User: The target is the signal recognition particle 9 kDa protein from Nyssorhynchus: MVFVKSWEDFEIAAENMYMANPCQCRFTMKYTHARGAVVLKLTDNSKCVQYKTEVLSELKRIEKFSGNLIQMMASRE

The starting antibody Fv, with its heavy (HC) and light (LC) chains each numbered sequentially, is: VH: EVQLVQSGAEVKKPGSSVKVSCKASGGTFSSYSYSWVRQAPGQGLEWMGVIYPKYGITNYAQKFQGRVTITADESTSTAYMELSSLRSEDTAVYYCARSYRGPLSLSLVYWGQGTLVTVSS VL: NFMLTQPHSVSESPGKTVTISCTRSSGSIRNSYVQWYQQRPGSAPTTVIYEDDERPSGVPDRFSGSIDSSSNSASLTISGLKTEDEADYYCQSLDPSRGRAVFGGGTKLTVL

The predicted pose of the binder on its target:
Amino acid sequence: MVFVKSWEDFEIAAENMYMANPCQCRFTMKYTHARGAVVLKLTDNSKCVQYKTEVLSELKRIEKFSGNLIQMMASRE
Amino acid sequence: EVQLVQSGAEVKKPGSSVKVSCKASGGTFSSYSYSWVRQAPGQGLEWMGVIYPKYGITNYAQKFQGRVTITADESTSTAYMELSSLRSEDTAVYYCARSYRGPLSLSLVYWGQGTLVTVSS
Amino acid sequence: NFMLTQPHSVSESPGKTVTISCTRSSGSIRNSYVQWYQQRPGSAPTTVIYEDDERPSGVPDRFSGSIDSSSNSASLTISGLKTEDEADYYCQSLDPSRGRAVFGGGTKLTVL
Repeated sequence: MVFVKSWEDFEIAAENMYMANPCQCRFTMKYTHARGAVVLKLTDNSKCVQYKTEVLSELKRIEKFSGNLIQMMASRE
Repeated sequence: EVQLVQSGAEVKKPGSSVKVSCKASGGTFSSYSYSWVRQAPGQGLEWMGVIYPKYGITNYAQKFQGRVTITADESTSTAYMELSSLRSEDTAVYYCARSYRGPLSLSLVYWGQGTLVTVSS
Repeated sequence: NFMLTQPHSVSESPGKTVTISCTRSSGSIRNSYVQWYQQRPGSAPTTVIYEDDERPSGVPDRFSGSIDSSSNSASLTISGLKTEDEADYYCQSLDPSRGRAVFGGGTKLTVL
């Protein structure tokens, strides 16, 4: 389980993880009340990458990435 | 500095094939995706397909499926596009373009200079 | 599956402001990032806006991008028009369900 330090590193790592194993990847996004933070997680059967932010200006990027990835996952039937 | 340098102009006969190269510099070659986009004279930009070199995965526009092959060579940091069974309507400038940060965004931020392919008898 | 529709041409005088629209036919314009390219005659496209509203290094701040959810469109705005801005402009977005780039038809900007 790895928390990456920047959004750019998370985006690259998550996209590469998805490309390597698209059928096994699971994506979650949570709001944590205790910290006012958003946590993103992508995992497969063996690896996990996470990013956490309390920075509101990053929410646009997070929304775009999440929507894009979810649409890709949904279209894989 | 990101640069995409393409091979020179080509003149081809109908029914033949052309293979255009795109040498990338700046960043790790396989960390990005590379798209091919063409532009016929007086026309707009038309996306042909993409390669994800790290995984060797390609995706082609339906119009070109069966005629286009996109490949990559990590040792030379070069992407290739080959278009077969050429017709006069394939006369166009062919561009390579690279994704900005990750492979999946298809934010085609960096562009090659273009390669004119002329198909005439 | 969606299309991006741009006006065929726009014109404006030097020193003025022009806005070029890019309307998405289905699904929300907010679902994917929009890029804008400038293409001068005989030249390759160059990026003037990426990720909706970001400028690459070297692009003047008189170029700006915006998204309007109510009209389901993106816009490129060029203020303080110069004759060198005369070019074709294309918007582009991602269709993630098909894993492909979608281009608008292009807009010819004439600076009179």

All structures and binding effects here are computed predictions, not measurements.

What happens to binding if we go with LC Asp52Tyr?

Model: Predicted binding gets weaker, so the starting design remains the reference. The CDR-L2 aspartate forms salt bridges with target Lys60 and Lys64. The mutant has no reliable pose, plausibly because neutral tyrosine cannot replace that charge pairing.

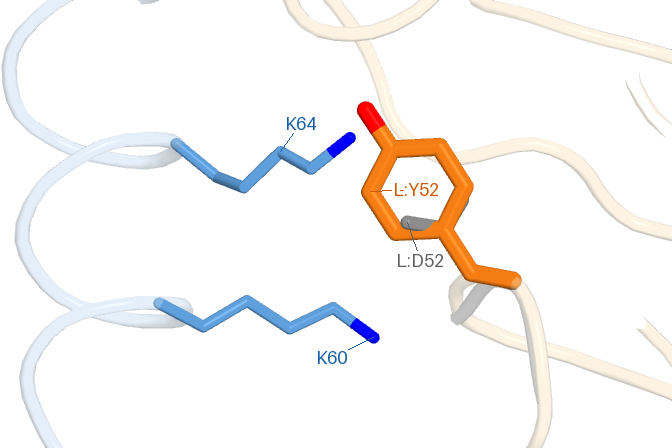
LC Asp52Tyr is overlaid on the earlier pose beside target Lys60 and Lys64, with the old side chain gray, the new one orange and target residues blue. Only one of the repeated predictions is pictured each time, with dashes for its possible hydrogen bonds; the text counts only contacts that most of the models share.

User: What's the verdict on HC Pro103Leu + LC Leu94Phe?

Model: Favourable: predicted binding improves, and this becomes the reference. In CDR-H3, leucine still rests against target Glu15 and adds a backbone hydrogen bond to it, probably using the amide hydrogen that proline lacks. In CDR-L3, phenylalanine lies against target Asn68 and Met72, where leucine only grazed the asparagine. Either mutation could be responsible.

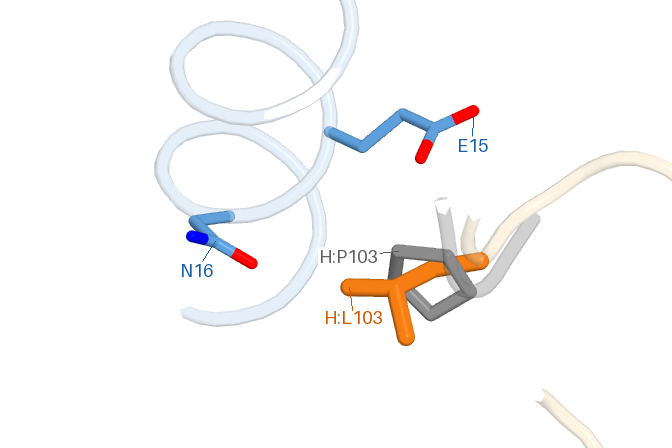
HC Pro103Leu is shown with target Glu15 and Asn16.

User: Is HC Gly102Arg + HC Leu103Phe bad news for binding?

Model: No, it's predicted to be neither good nor bad, so the reference stays. Arginine makes fuller contact with target Glu15, and phenylalanine reaches target Tyr18 and Met72. However, hydrogen bonds from HC position 103 to target Glu15 and from HC Tyr55 to the target Asn16 backbone disappear, so gains and losses may cancel.

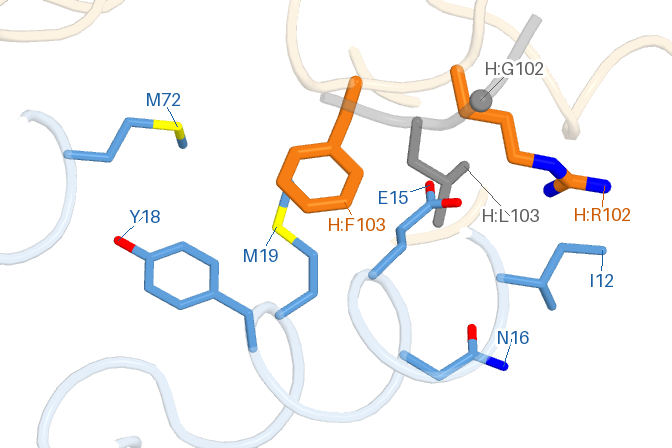
HC Gly102Arg + HC Leu103Phe appears with target Glu15, Tyr18 and Met72.

User: What happens with LC Arg30Trp + LC Pro96Ile?

Model: Modelled binding gets much weaker. In the reference, LC Arg30 makes a backbone hydrogen bond to target Lys64, and LC Pro96 sits against target Asn68, Gln71 and Met72. Added bulk or lost proline rigidity might disturb these loops, but there is no dependable pose to show it.

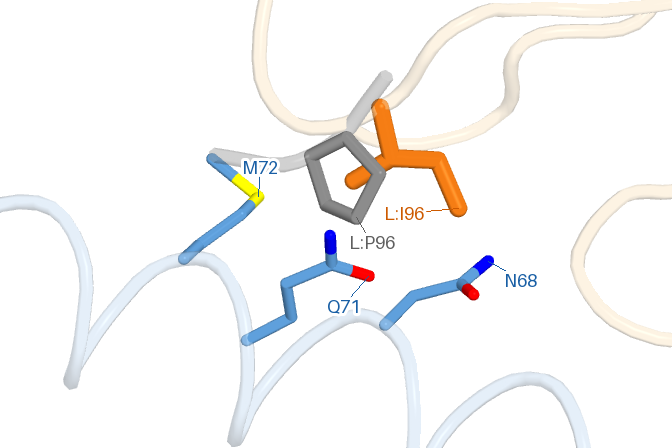
LC Pro96Ile is shown with target Asn68, Gln71 and Met72.

User: What's the verdict on HC Gly102Glu + LC Phe94Ala?

Model: Unfavourable, with far weaker predicted binding and no trustworthy pose. Alanine removes the ring touching target Asn68 and Met72. Glutamate puts a negative charge where glycine skimmed target Glu15, so repulsion is plausible, though the two effects aren't separated.

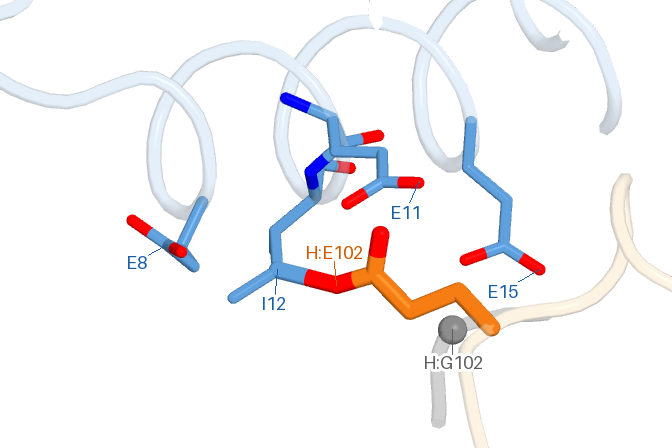
HC Gly102Glu appears with target Glu8, Glu11 and Glu15.

User: Is HC Arg101Trp + HC Leu104Tyr bad news?

Model: Yes, very bad news for predicted binding. The arginine had a salt bridge to target Glu11, while the leucine nestled against target Glu15, Met19 and Met72. Two large aromatics may fit poorly in CDR-H3, but their placement is uncertain.

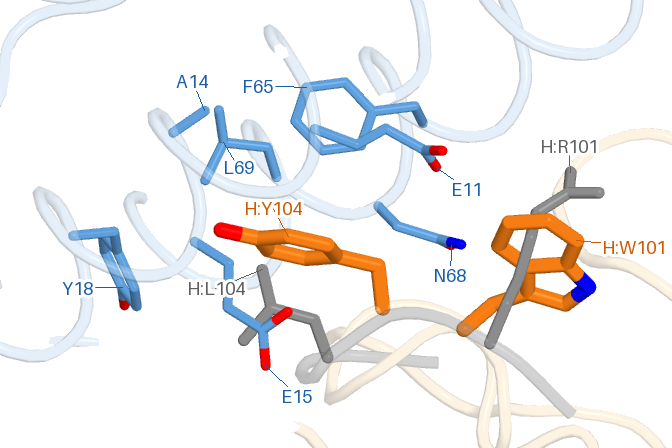
HC Arg101Trp + HC Leu104Tyr is shown with target Glu11, Glu15, Tyr18 and Phe65.

User: What happens if we go with HC Ile57Lys + LC Gly99Arg?

Model: Binding is predicted to improve, making this the reference. The CDR-H2 lysine keeps isoleucine's contact with target Met19 and adds a hydrogen bond to its backbone. Where glycine had no lasting contact, the CDR-L3 arginine forms a salt bridge with target Glu77 and hydrogen bonds to target Tyr18, Ser75 and the Met72 backbone. Both long side chains may help by reaching unused polar partners.

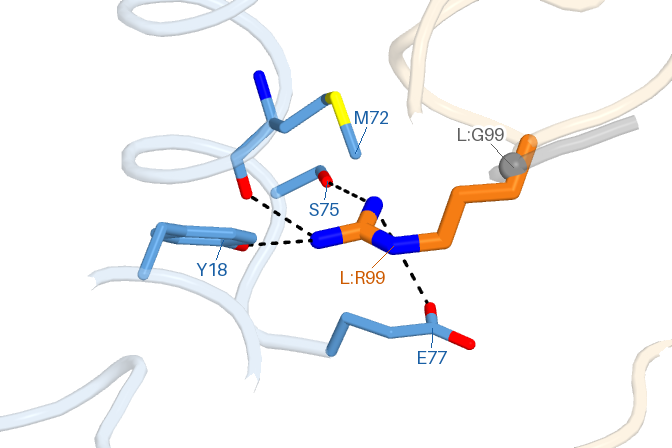
LC Gly99Arg appears with target Tyr18, Met72, Ser75 and Glu77.

User: What's the verdict on HC Ser105Leu?

Model: Favourable: computed binding improves, and the mutation is carried forward. Serine made no consistent contact, whereas leucine packs against target Phe65 and Asn68, probably helping by covering nonpolar helix surface. LC Asn31 also gains a backbone hydrogen bond to target Asn68.

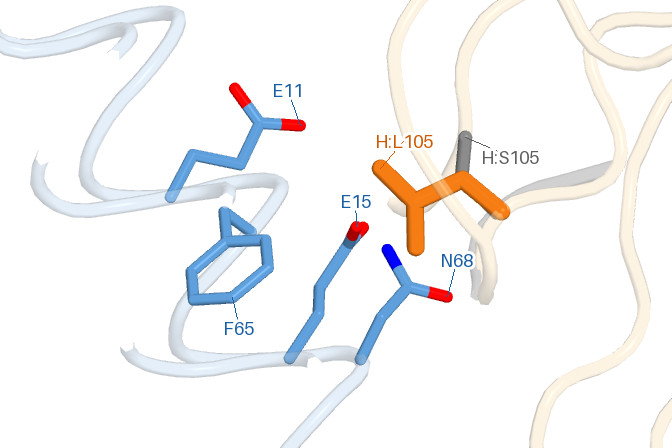
HC Ser105Leu is shown with target Phe65 and Asn68.

User: Is HC Leu104Trp + LC Arg99Ser bad news?

Model: Yes, predicted binding weakens. Tryptophan reaches target Phe65 and Leu69 but gives up target Met19 and the backbone hydrogen bond to target Glu15. Serine, apparently too short, loses arginine's hydrogen bonds and only brushes target Met72.

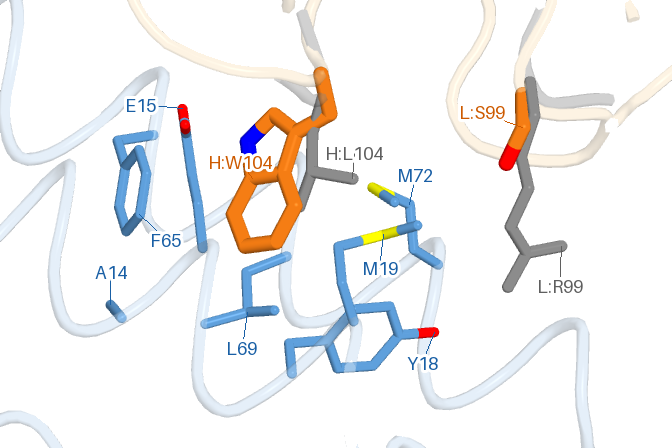
HC Leu104Trp + LC Arg99Ser appears with target Glu15, Tyr18, Phe65 and Met72.

User: What happens with HC Gly102Lys + LC Pro96Leu?

Model: Predicted binding gets much weaker. Lysine gains a salt bridge to target Glu11, and leucine adds contact with target Met72. Elsewhere, hydrogen bonds from HC Lys54 to target Asn16 and LC Ser32 to target Asn68 vanish, as does LC Phe94's contact with the latter. These trades don't readily explain so large a drop.

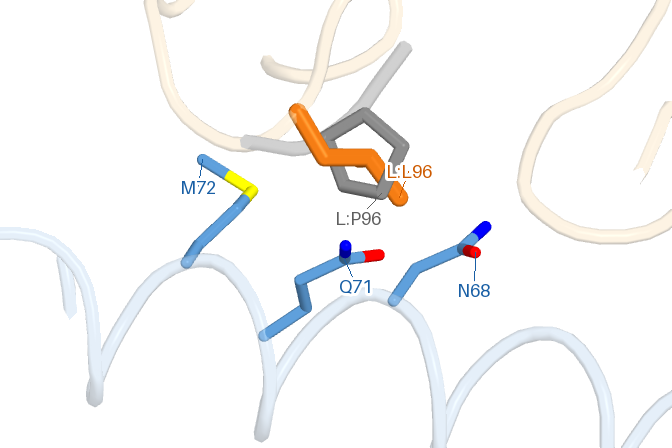
LC Pro96Leu is shown with target Asn68, Gln71 and Met72.

User: What's the verdict on HC Ser30Asn + HC Ser99Thr?

Model: Favourable: modelled binding improves, giving a new reference. Neither position, in CDR-H1 and CDR-H3 respectively, touches the target consistently before or after, so the contacts leave this gain unexplained.

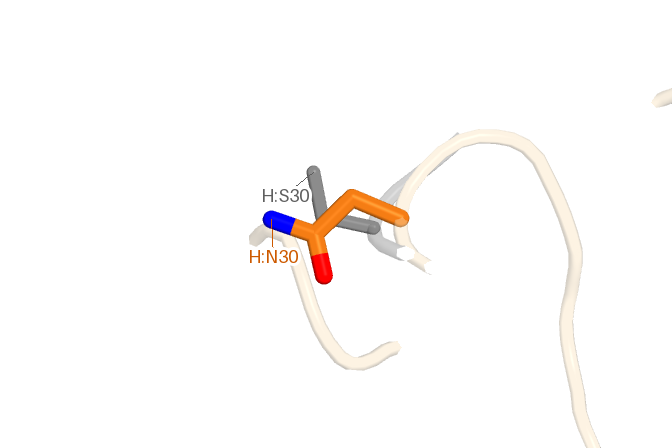
HC Ser30Asn appears with no target residue close enough to draw.

User: Is HC Tyr55Arg + LC Phe94Val bad news?

Model: Yes, binding is expected to weaken. The tyrosine hydrogen-bonds to target Asn16 and lies across target Met19 and Ala20, while arginine keeps only the alanine contact. Valine hardly reaches target Asn68, and HC Lys54 and LC Asn31 lose hydrogen bonds too. Disrupting the CDR-H2 contacts is a plausible cause.

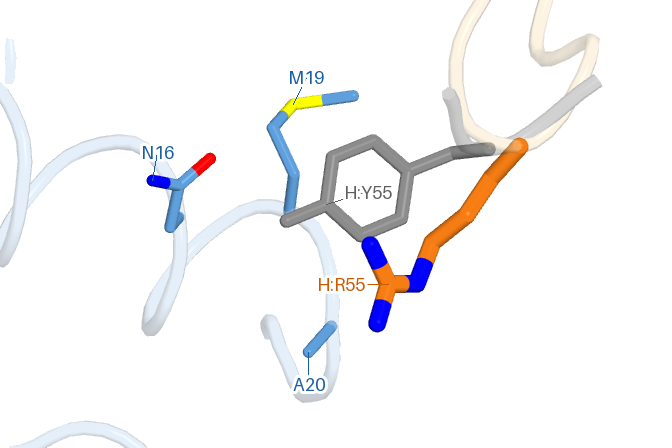
HC Tyr55Arg is shown with target Asn16, Met19 and Ala20.

User: What happens if we go with LC Asn31Tyr + LC Arg99Lys?

Model: Predicted binding gets weaker. Tyrosine keeps the backbone bond to target Asn68 and adds contact with target Glu63. Lysine hydrogen-bonds to target Ser75 but loses arginine's bonds to target Tyr18 and the Met72 backbone, suggesting that charge alone cannot replace arginine's branched set of donors.

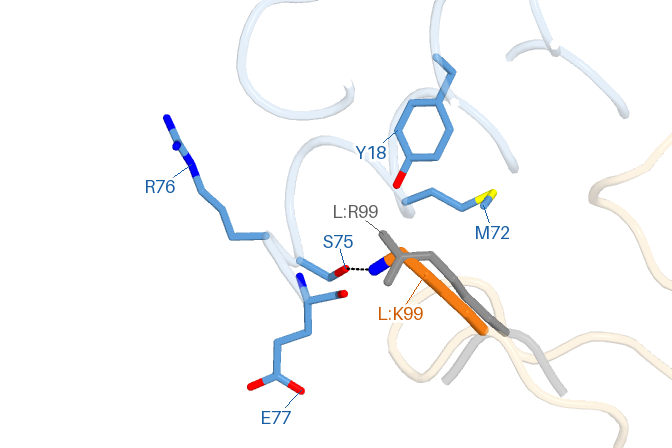
LC Arg99Lys appears with target Tyr18, Met72, Ser75 and Glu77.

User: What's the verdict on HC Lys54Arg + HC Leu103Ser?

Model: Unfavourable, with weaker computed binding. Arginine loses lysine's hydrogen bond to target Asn16, and neighbouring HC Tyr55 sheds contacts. Serine trades leucine's packing against target Glu15 for an extra hydrogen bond, which apparently doesn't compensate.

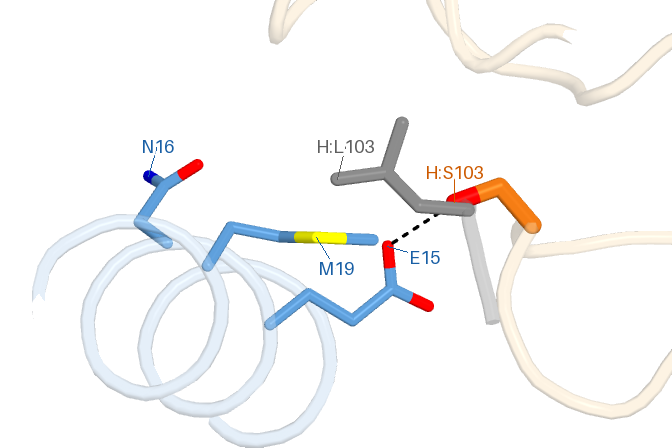
HC Leu103Ser is shown with target Glu15, Asn16 and Met19.

User: Is HC Lys54Arg + HC Leu103Gly bad news?

Model: Yes, predicted binding falls. Glycine keeps the backbone bond to target Glu15 without the packing, arginine again misses the bond to target Asn16, and LC Arg99 loses contact with target Glu77. Since this design and the previous one share HC Lys54Arg, neither isolates the cost of removing leucine.

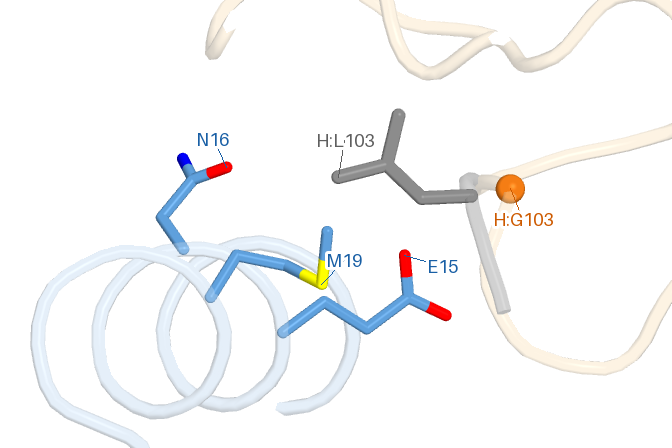
HC Leu103Gly appears with target Glu15, Asn16 and Met19.

User: What happens with HC Tyr52Phe + LC Tyr33Trp?

Model: Nothing really; predicted binding is roughly unchanged, and the reference stays. Phenylalanine still touches target Met19, suggesting the hydroxyl is dispensable. Tryptophan extends the contact with target Lys64 to Lys60 and Arg61 without evident benefit.

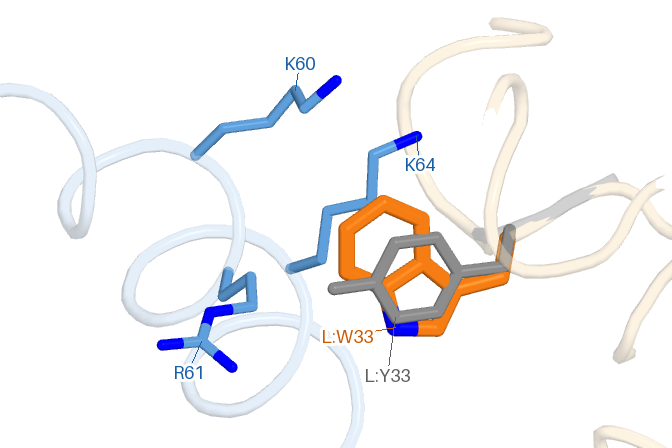
LC Tyr33Trp is shown with target Lys60, Arg61 and Lys64.

User: What's the verdict on HC Leu104Tyr + LC Pro96His?

Model: Unfavourable, with far weaker predicted binding and no reliable placement. The leucine fits among target Glu15, Tyr18, Met19 and Met72, and the proline against target Asn68 and Gln71. Every design enlarging either residue fares worse, hinting at limited room, although each carries a second mutation.

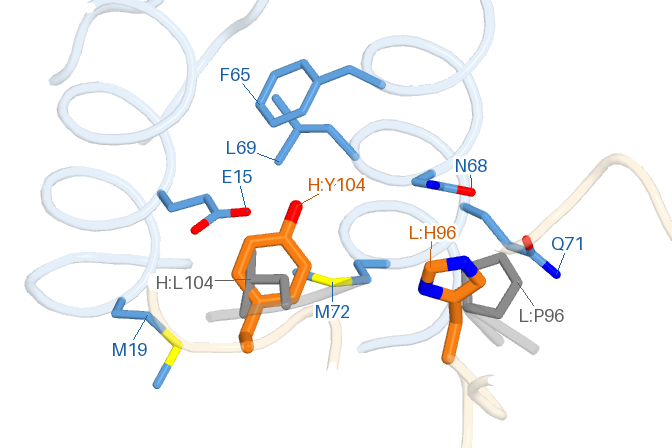
HC Leu104Tyr + LC Pro96His appears with target Glu15, Met19, Asn68 and Met72.

User: Is LC Phe94Ser bad news?

Model: No, predicted binding is about the same, so the reference stands. Serine gives up the ring's packing against target Asn68 and Met72, and CDR-L1 loses hydrogen bonds to that asparagine. New links from LC Ser32 to target Lys64 and LC Asp52 to target Lys60 may compensate. The ring thus seems optional, which points to the partner mutations in earlier designs that changed it.

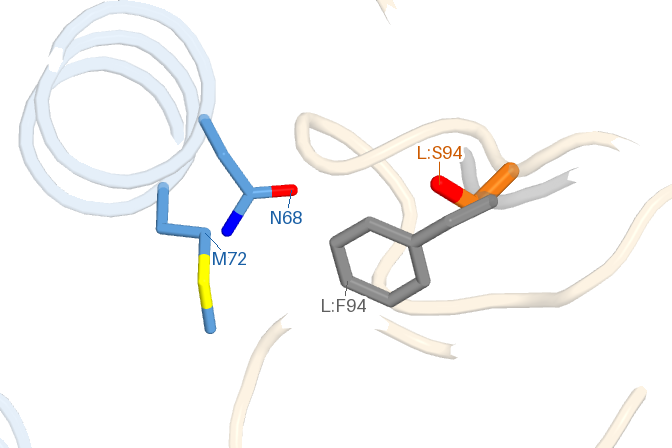
LC Phe94Ser is shown with target Asn68 and Met72.

User: Which design is best overall, and what does this target want?

Model: The best carries HC Ser30Asn + Ile57Lys + Ser99Thr + Pro103Leu + Ser105Leu and LC Leu94Phe + Gly99Arg. It is predicted to bind far better than the start, with a confidently modelled interface.

Its sequence is: VH: EVQLVQSGAEVKKPGSSVKVSCKASGGTFNSYSYSWVRQAPGQGLEWMGVIYPKYGKTNYAQKFQGRVTITADESTSTAYMELSSLRSEDTAVYYCARTYRGLLLLSLVYWGQGTLVTVSS VL: NFMLTQPHSVSESPGKTVTISCTRSSGSIRNSYVQWYQQRPGSAPTTVIYEDDERPSGVPDRFSGSIDSSSNSASLTISGLKTEDEADYYCQSFDPSRRRAVFGGGTKLTVL

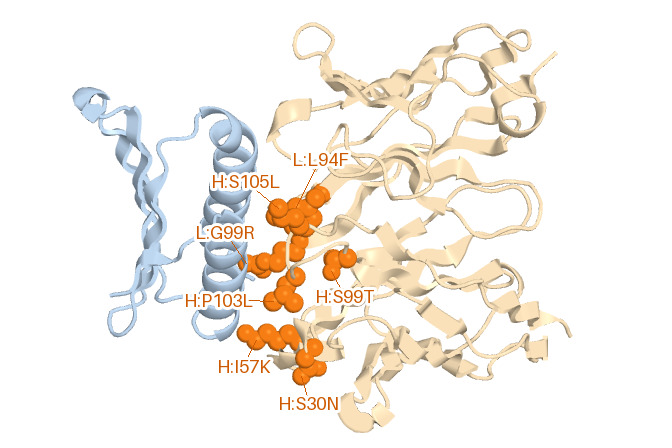
The final complex shows the target in pale blue, the binder in pale orange and the mutated side chains as orange spheres.

The predictions favour leucines at HC 103 to 105, covering target Glu15, Tyr18, Met19, Phe65, Asn68 and Met72, with backbone hydrogen bonds to the glutamate. Only HC Leu105 has its benefit isolated.

Around that core, they favour well-matched polar partners: HC Lys54 and Tyr55 for target Asn16, HC Lys57 for the target Met19 backbone, and LC Arg99 for target Tyr18 and the Met72 backbone. Opposite charges pair HC Arg101 with target Glu11 and LC Asp52 with target Lys64.

LC 94 tolerates serine, and HC 52 and LC 33 accept the aromatic swaps tried. The predictions argue against losing the LC Asp52 charge and, on evidence from paired mutations, against aromatics at HC 104, replacing LC Pro96, shortening LC Arg99 or disturbing the hydrogen bonds to target Asn16.